The starting design was a 72-residue minibinder with four helices, modelled against a GNAT-family acetyltransferase from Burkholderiales.

Target: MTPDHLLTVERVAREHHDLVAALLYRYLSELGASTDYPYLHLYWQEAGRTPYLFRVGDNVAGFALVRNIERGLHEIAEFWVEPRYRRRGAGRAAALALFQAHPGEWSVASYPGNVGAELFWRNATAGFRPHIAPSHDRGASVYRFRSPADAGNTLLRESASPSAER

Starting binder: MARRKTEAEREREAFRAGAESALRKIRESPQARAFLIRNHGKNGPARWIAELEELLRNPDEISPEEFFERLA

The predicted pose of the binder on its target:
């Protein structure tokens, strides 16, 4: 029995392409980026591209597009949670679920000028002890880290142990 | 002899460092201010500065989740 407020992260079947496209449009609009995104269809054609939907209960709450861009190197190409579902750590939970689903090396970056995303990624990746470096694009930071094969269990244990302020 | 940091301590340190960087960027970068205006209205930069300053005055009293909820 799953509570209707629990965040879930699931791979997206091709039949839901238009749903992801609608969420992507809203995300790109929020960024002030071009809403012409010619790469979405590749997420159902190329093995190294994985599309995800986020739900809170039965409600669609966001999406992500994940890429394996080189041998064992993953990136979050796009990541968005609807503002009304940005509560109780939902975004962080979604990000951690993605890192757990794709063990290996990660390279995650914020959109230039998006200070909220920079804070978000710094908080969401802290448990992995990322190497943080500026990108060639001013105003962005790149977070490099490794998500181990048992990332969910490892992260849960580390979070539980350190949170007990002994 | 240095004590090994807990996960909670590391998380707090990372968030505090991020908050300091964000505050500096909002003050110094027109791109950062424009982004906040687009997403939070004309008072977005001032609102973010106020919340970041409050966090930095009281770093143990405002969790990252509380901070993001205030600005969501």

The binder sat mainly along the target helix bearing Val115, Leu119 and Asn123. Its second helix reached toward target Glu30 to Gly32, and its fourth toward the loop holding target Arg87. All structures and effects described here came from computation, with nothing measured at the bench.

In round 1, the Arg10Gln+Arg38Leu variant's predicted affinity for the target decreased. Gln10 replaced a like-charge approach to target Arg129 with a hydrogen bond, which looked favorable. In helix 2, however, Leu38 only grazed the target, where arginine had rested against Gly32. That lost packing may have outweighed the new bond, and the starting design remained the current lead.

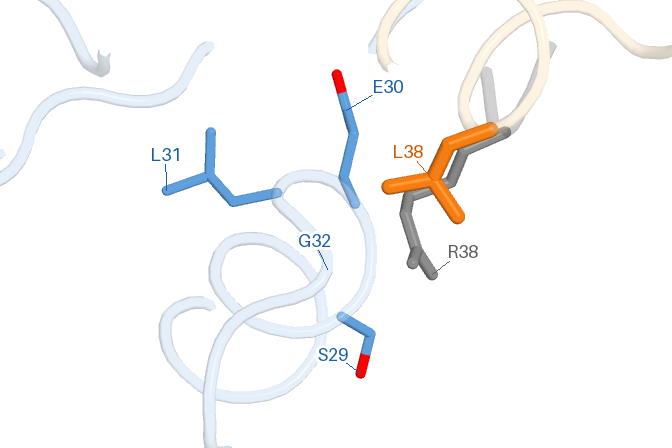
Arg38Leu beside target Glu30, Leu31 and Gly32, with the old side chain gray, the new one orange and target residues blue. Here and below, any dashes link polar atoms that lie close in one sampled model; the description keeps to bonds found in a majority of the models.

Round 2 scored Thr6Tyr+Ala22Leu against the target and predicted a large loss in affinity. No reliable pose emerged. Both positions were in helix 1, where Thr6 had made no lasting contact and Ala22 had just brushed target Val115. Leucine may have been too bulky there, but that was only a guess without a pose.

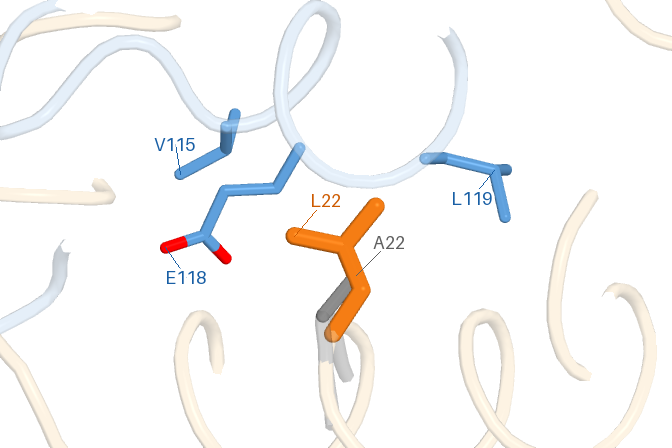
Ala22Leu near target Val115, Glu118 and Leu119.

Round 3 flagged Ala17Glu+Ala72Arg as a predicted affinity gain. Both alanines had been at the fringe of contact. Glu17 in helix 1 now formed a salt bridge with target Arg122, while Arg72 at the binder's tail lay against target Pro83 and Arg86, despite the like charge of target Arg87 nearby. Either longer side chain could have helped by reaching unused surface. The pair became the current lead.

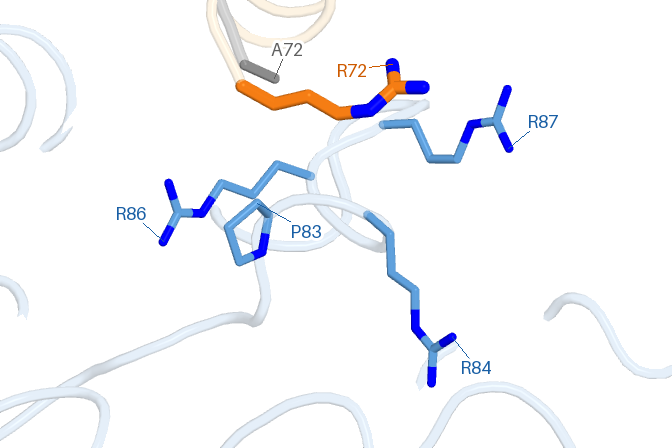
Ala72Arg beside target Pro83, Arg86 and Arg87.

Round 4 modelled Gly18Ala+Leu36Val, which appeared to leave binding essentially unaffected. The added methyl of Ala18 met target Arg122, and binder Ala22 and Trp48 picked up packing on target Leu119. The shorter Val36 in helix 2 nearly lost touch with target Val115. These changes may have cancelled out, and neither mutation was kept.

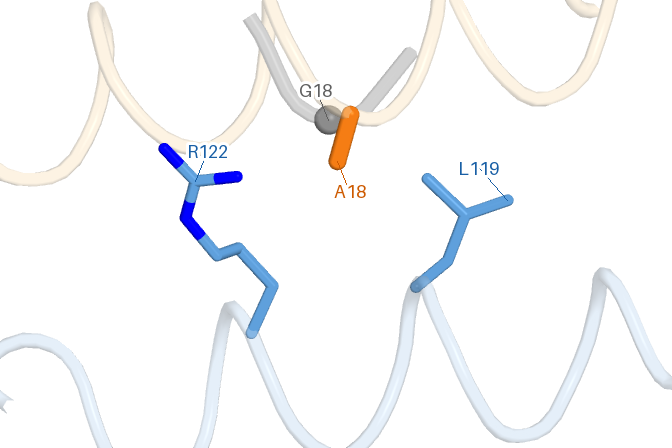
Gly18Ala next to target Leu119 and Arg122.

Predicted affinity after Arg38Leu+Trp48Leu, in round 5, was sharply reduced. The model could not place this binder with confidence. Arg38 had packed against target Gly32, and Trp48 in helix 3 against target Gly116. Glycine leaves backbone exposed for a large side chain to cover, so the leucines may have fallen short.

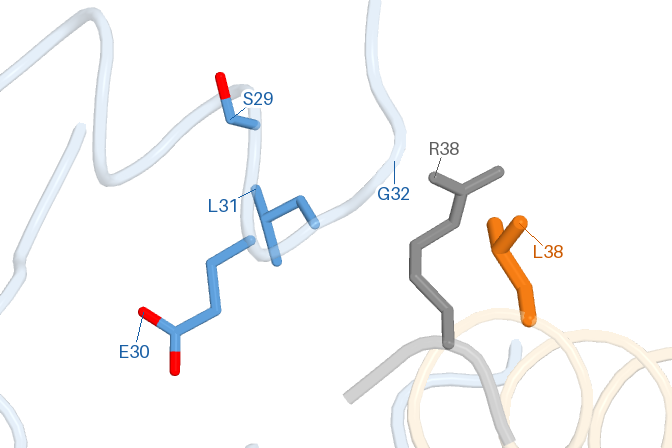
Arg38Leu near target Ser29, Glu30, Leu31 and Gly32.

In round 6, the Lys25Leu+Glu69Tyr variant's computed affinity decreased steeply. Lys25 in helix 1 had done two jobs, laying its carbon chain on target Val115 and pairing its charge with target Glu118. Leucine kept the packing and reached target Gly113, but lost the salt bridge. Tyr69 in helix 4 still touched target Arg87, though it removed a negative charge beside that basic loop. Either loss could have mattered.

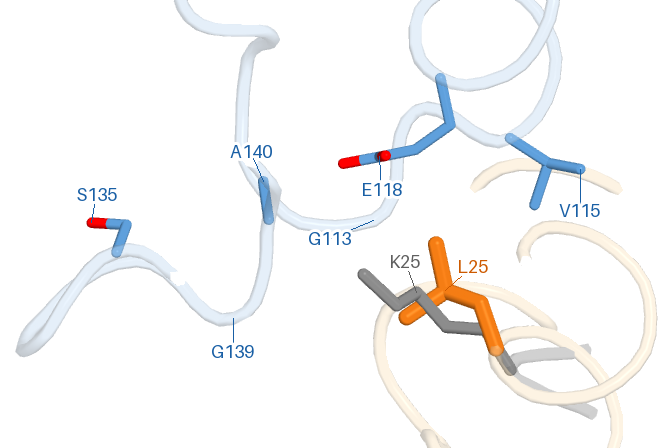
Lys25Leu among target Gly113, Val115 and Glu118.

Arg10Tyr+Phe68Trp, scored in round 7, gave a predicted loss in affinity. Tyr10 packed against target Arg129 without the former charge repulsion. Trp68 in helix 4 kept phenylalanine's contacts with target Leu119 and Phe120 and added Gly116. The contacts did not explain the decline.

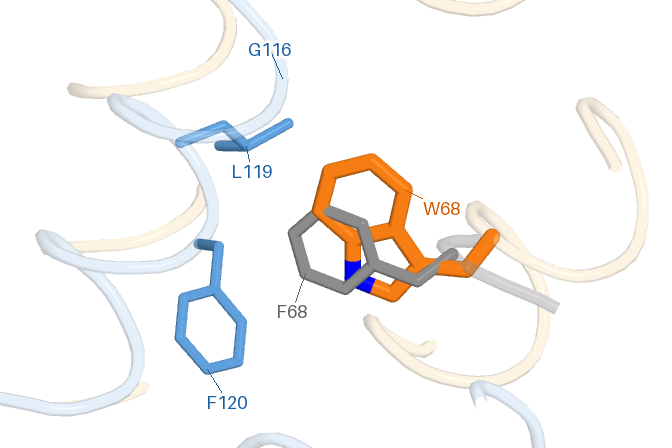
Phe68Trp against target Gly116, Leu119 and Phe120.

The flag on Lys25Arg+Glu69His in round 8 was a large predicted affinity loss. Arg25 preserved both the packing on target Val115 and the bridge to Glu118, and added a hydrogen bond to the backbone of target Gly139. His69 stayed against target Arg87. With no contact visibly lost, the missing negative charge at binder position 69 was a reasonable but unproven suspect.

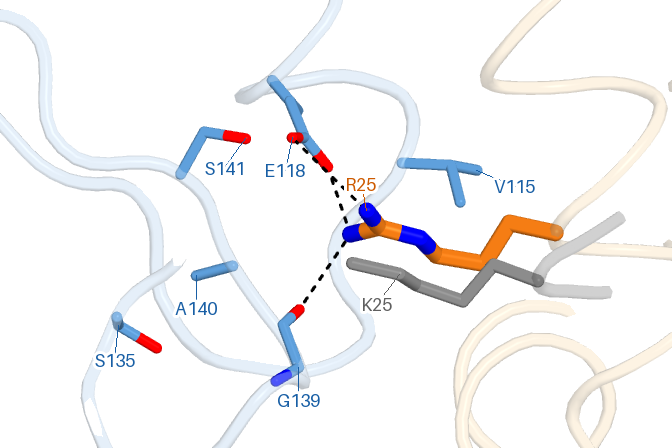
Lys25Arg beside target Val115, Glu118 and Gly139.

Round 9 modelled Phe15Trp+Ala19Trp, which appeared to impair binding severely. Trp15 covered target Leu119 and Asn123 as phenylalanine had, while Trp19 made hardly more contact than alanine. Despite a few new contacts elsewhere, the bridge from binder Glu17 to target Arg122 disappeared. Two bulky rings on one face of helix 1 may have disturbed its seating.

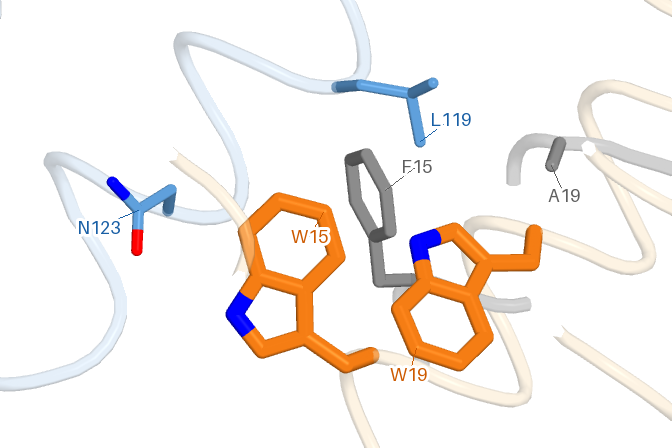
Phe15Trp+Ala19Trp near target Leu119 and Asn123.

After Asn39Ala+Glu65Asp in round 10, predicted affinity improved. Ala39 in helix 2 gave up a hydrogen bond to the backbone of target Glu30 but still packed there. Asp65 in helix 4 stayed against target Gly89 and gained a salt bridge with target Arg92, perhaps because the shorter acid placed its charge better. Binder Ala14 and Arg38 also gained hydrogen bonds, to target Arg122 and the backbone of target Leu31 respectively. Both mutations joined the current lead, though their shares of the gain were unknown.

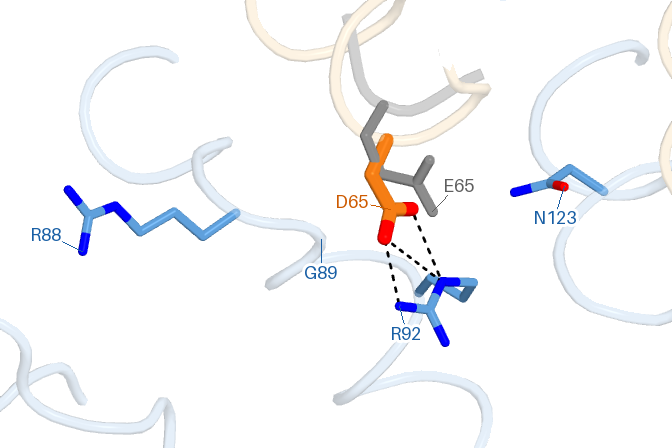
Glu65Asp beside target Arg88, Gly89 and Arg92.

In round 11, the Phe15Leu+Glu69Arg variant's predicted affinity fell greatly. In the current lead, Glu69 had a salt bridge with target Arg87 and a hydrogen bond to the backbone of Arg88, and arginine kept neither. Leu15 lost the ring's hold on target Leu119 and Asn123. The binder shifted, with its Glu7 trading target Arg129 for Arg92, as might follow from weakening two anchors together.

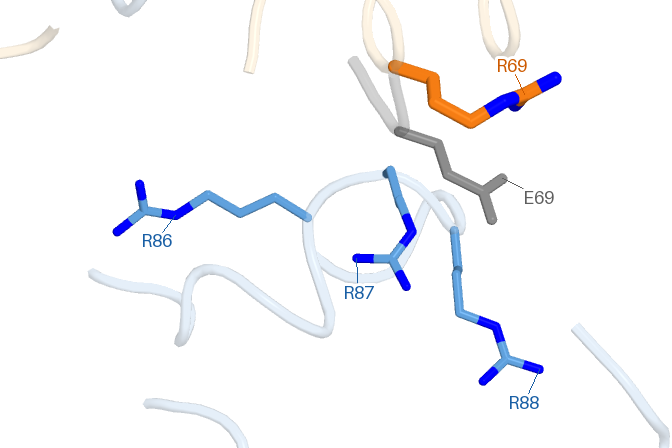
Glu69Arg beside target Arg86, Arg87 and Arg88.

Round 12 scored Glu17Asp+Glu69Asn and predicted a loss in affinity. Asp17 kept its charge but was apparently too short to bridge to target Arg122. The neutral Asn69 still touched target Arg87, without the salt bridge or the backbone hydrogen bond. Binder Arg72 also slipped off target Pro83.

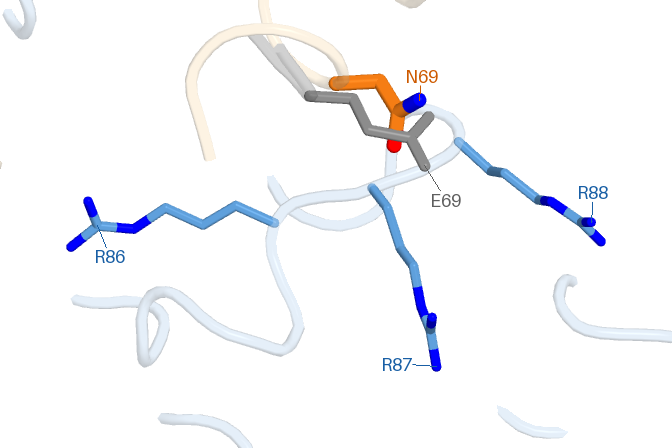
Glu69Asn next to target Arg86, Arg87 and Arg88.

Round 13 flagged Glu17Phe+Glu69Lys as a large predicted affinity loss. Phe17 scarcely met target Arg122, and Lys69 exchanged glutamate's contacts for a like-charge approach to target Arg88. Binder Asp65 lost target Gly89 and Arg92 too, suggesting that repulsion had loosened helix 4.

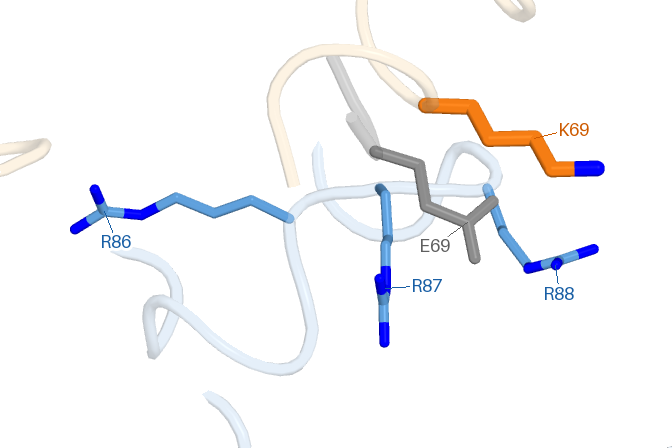
Glu69Lys facing target Arg86, Arg87 and Arg88.

Round 14 modelled Gln31Leu+Arg38Lys, which appeared to weaken binding greatly. Binder Gln31 and Arg38 had hydrogen-bonded to the backbones of target Pro112 and Leu31, respectively. The binder now took a different pose, with its new leucine against target Tyr27 and Leu31, and its Lys38 without a stable partner. The two lost bonds may have helped to position helix 2.

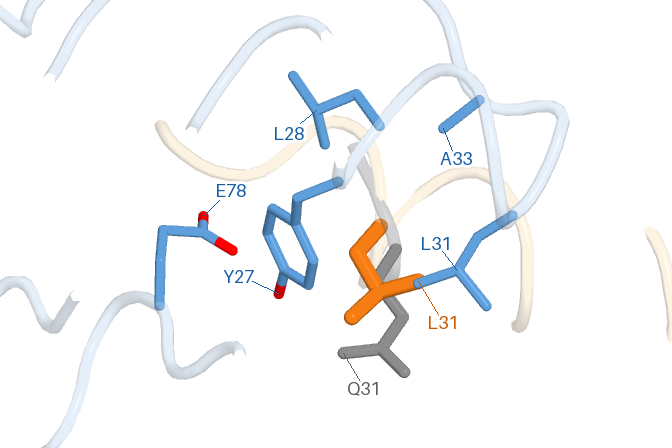
Gln31Leu near target Tyr27, Leu28 and Leu31, with the old binder laid onto the new pose.

Computed affinity after Arg10Leu+Phe15Ile, in round 15, was much reduced. Leu10 removed the like charge near target Arg129 but only skimmed that surface. Ile15 lost target Leu119 and barely reached Asn123. The pose shifted and the bridge from binder Glu7 to target Arg129 broke, suggesting that hydrophobicity alone could not replace the flat ring.

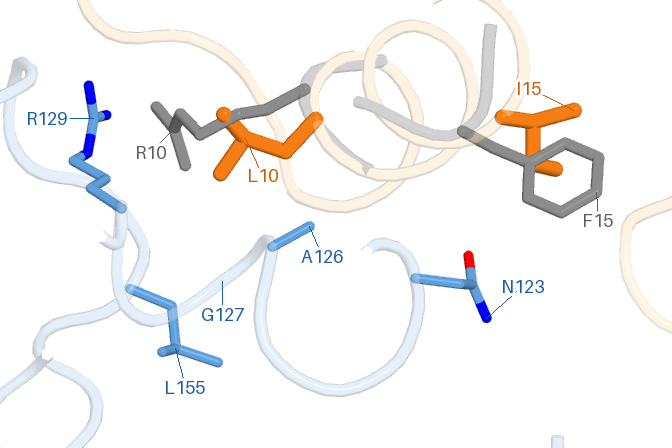
Arg10Leu+Phe15Ile near target Asn123, Ala126 and Arg129, with the old binder laid onto the new pose.

In round 16, the Glu11Asp+Phe15Asn variant's predicted affinity decreased markedly. The shorter Asp11 no longer packed on target Ala126. Asn15 hydrogen-bonded to target Asn123 but gave up Leu119, and helix 1 also lost its bridge to target Arg129 and its hydrogen bond to Arg122. One polar bond seemed a poor exchange for that packing.

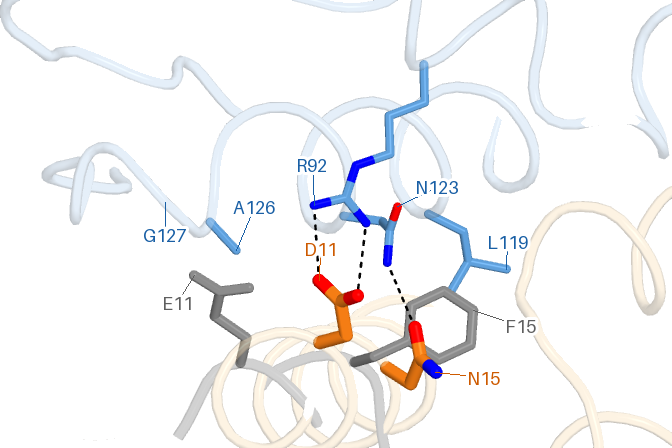
Phe15Asn+Glu11Asp near target Leu119, Asn123 and Ala126.

The best design overall was therefore the lead from round 10, carrying Ala17Glu+Asn39Ala+Glu65Asp+Ala72Arg. It had a confidently modelled interface and was predicted to bind far better than the start.

Final binder: MARRKTEAEREREAFREGAESALRKIRESPQARAFLIRAHGKNGPARWIAELEELLRNPDEISPDEFFERLR

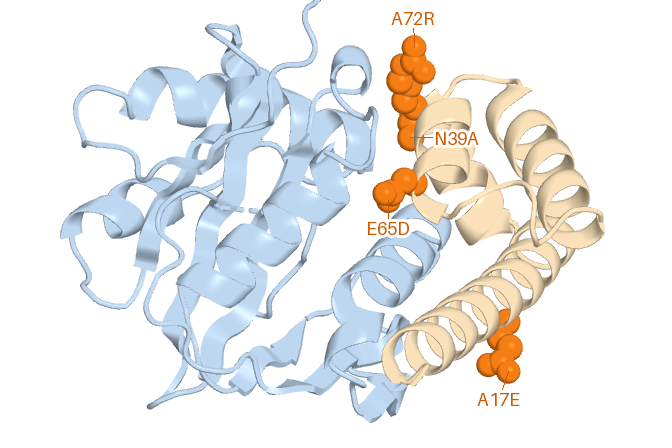
The whole final complex, with the target pale blue, the binder pale orange and side chains that differ from the start as orange spheres.

For this target, the predictions favored a hydrophobic center bordered by well-placed charges, although mutations always came in pairs and single-position preferences remained inferences. Binder Phe15, Phe67 and Phe68 covered target Leu119, Ile26 and Leu36 covered target Val115, and Phe35 and Trp48 lay over target Gly113 and Gly116. Every variant that replaced Phe15, whether with a larger, aliphatic or polar residue, fared far worse.

Around that center, the models favored acids facing the target's arginines: binder Glu7 at Arg129, Glu17 at Arg122, Asp65 at Arg92 and Glu69 at Arg87. Length seemed to count, since the bridges formed with glutamate at 17 and aspartate at 65. The best design also paired its Lys25 with target Glu118, held target backbone through Gln31 and Arg38, and packed Arg72 against the rim. The predictions argued against giving up the acid at binder position 69, shortening Arg38 or Trp48, or adding bulk at 19 and 22, and removing the like charge at Arg10 never came with a gain.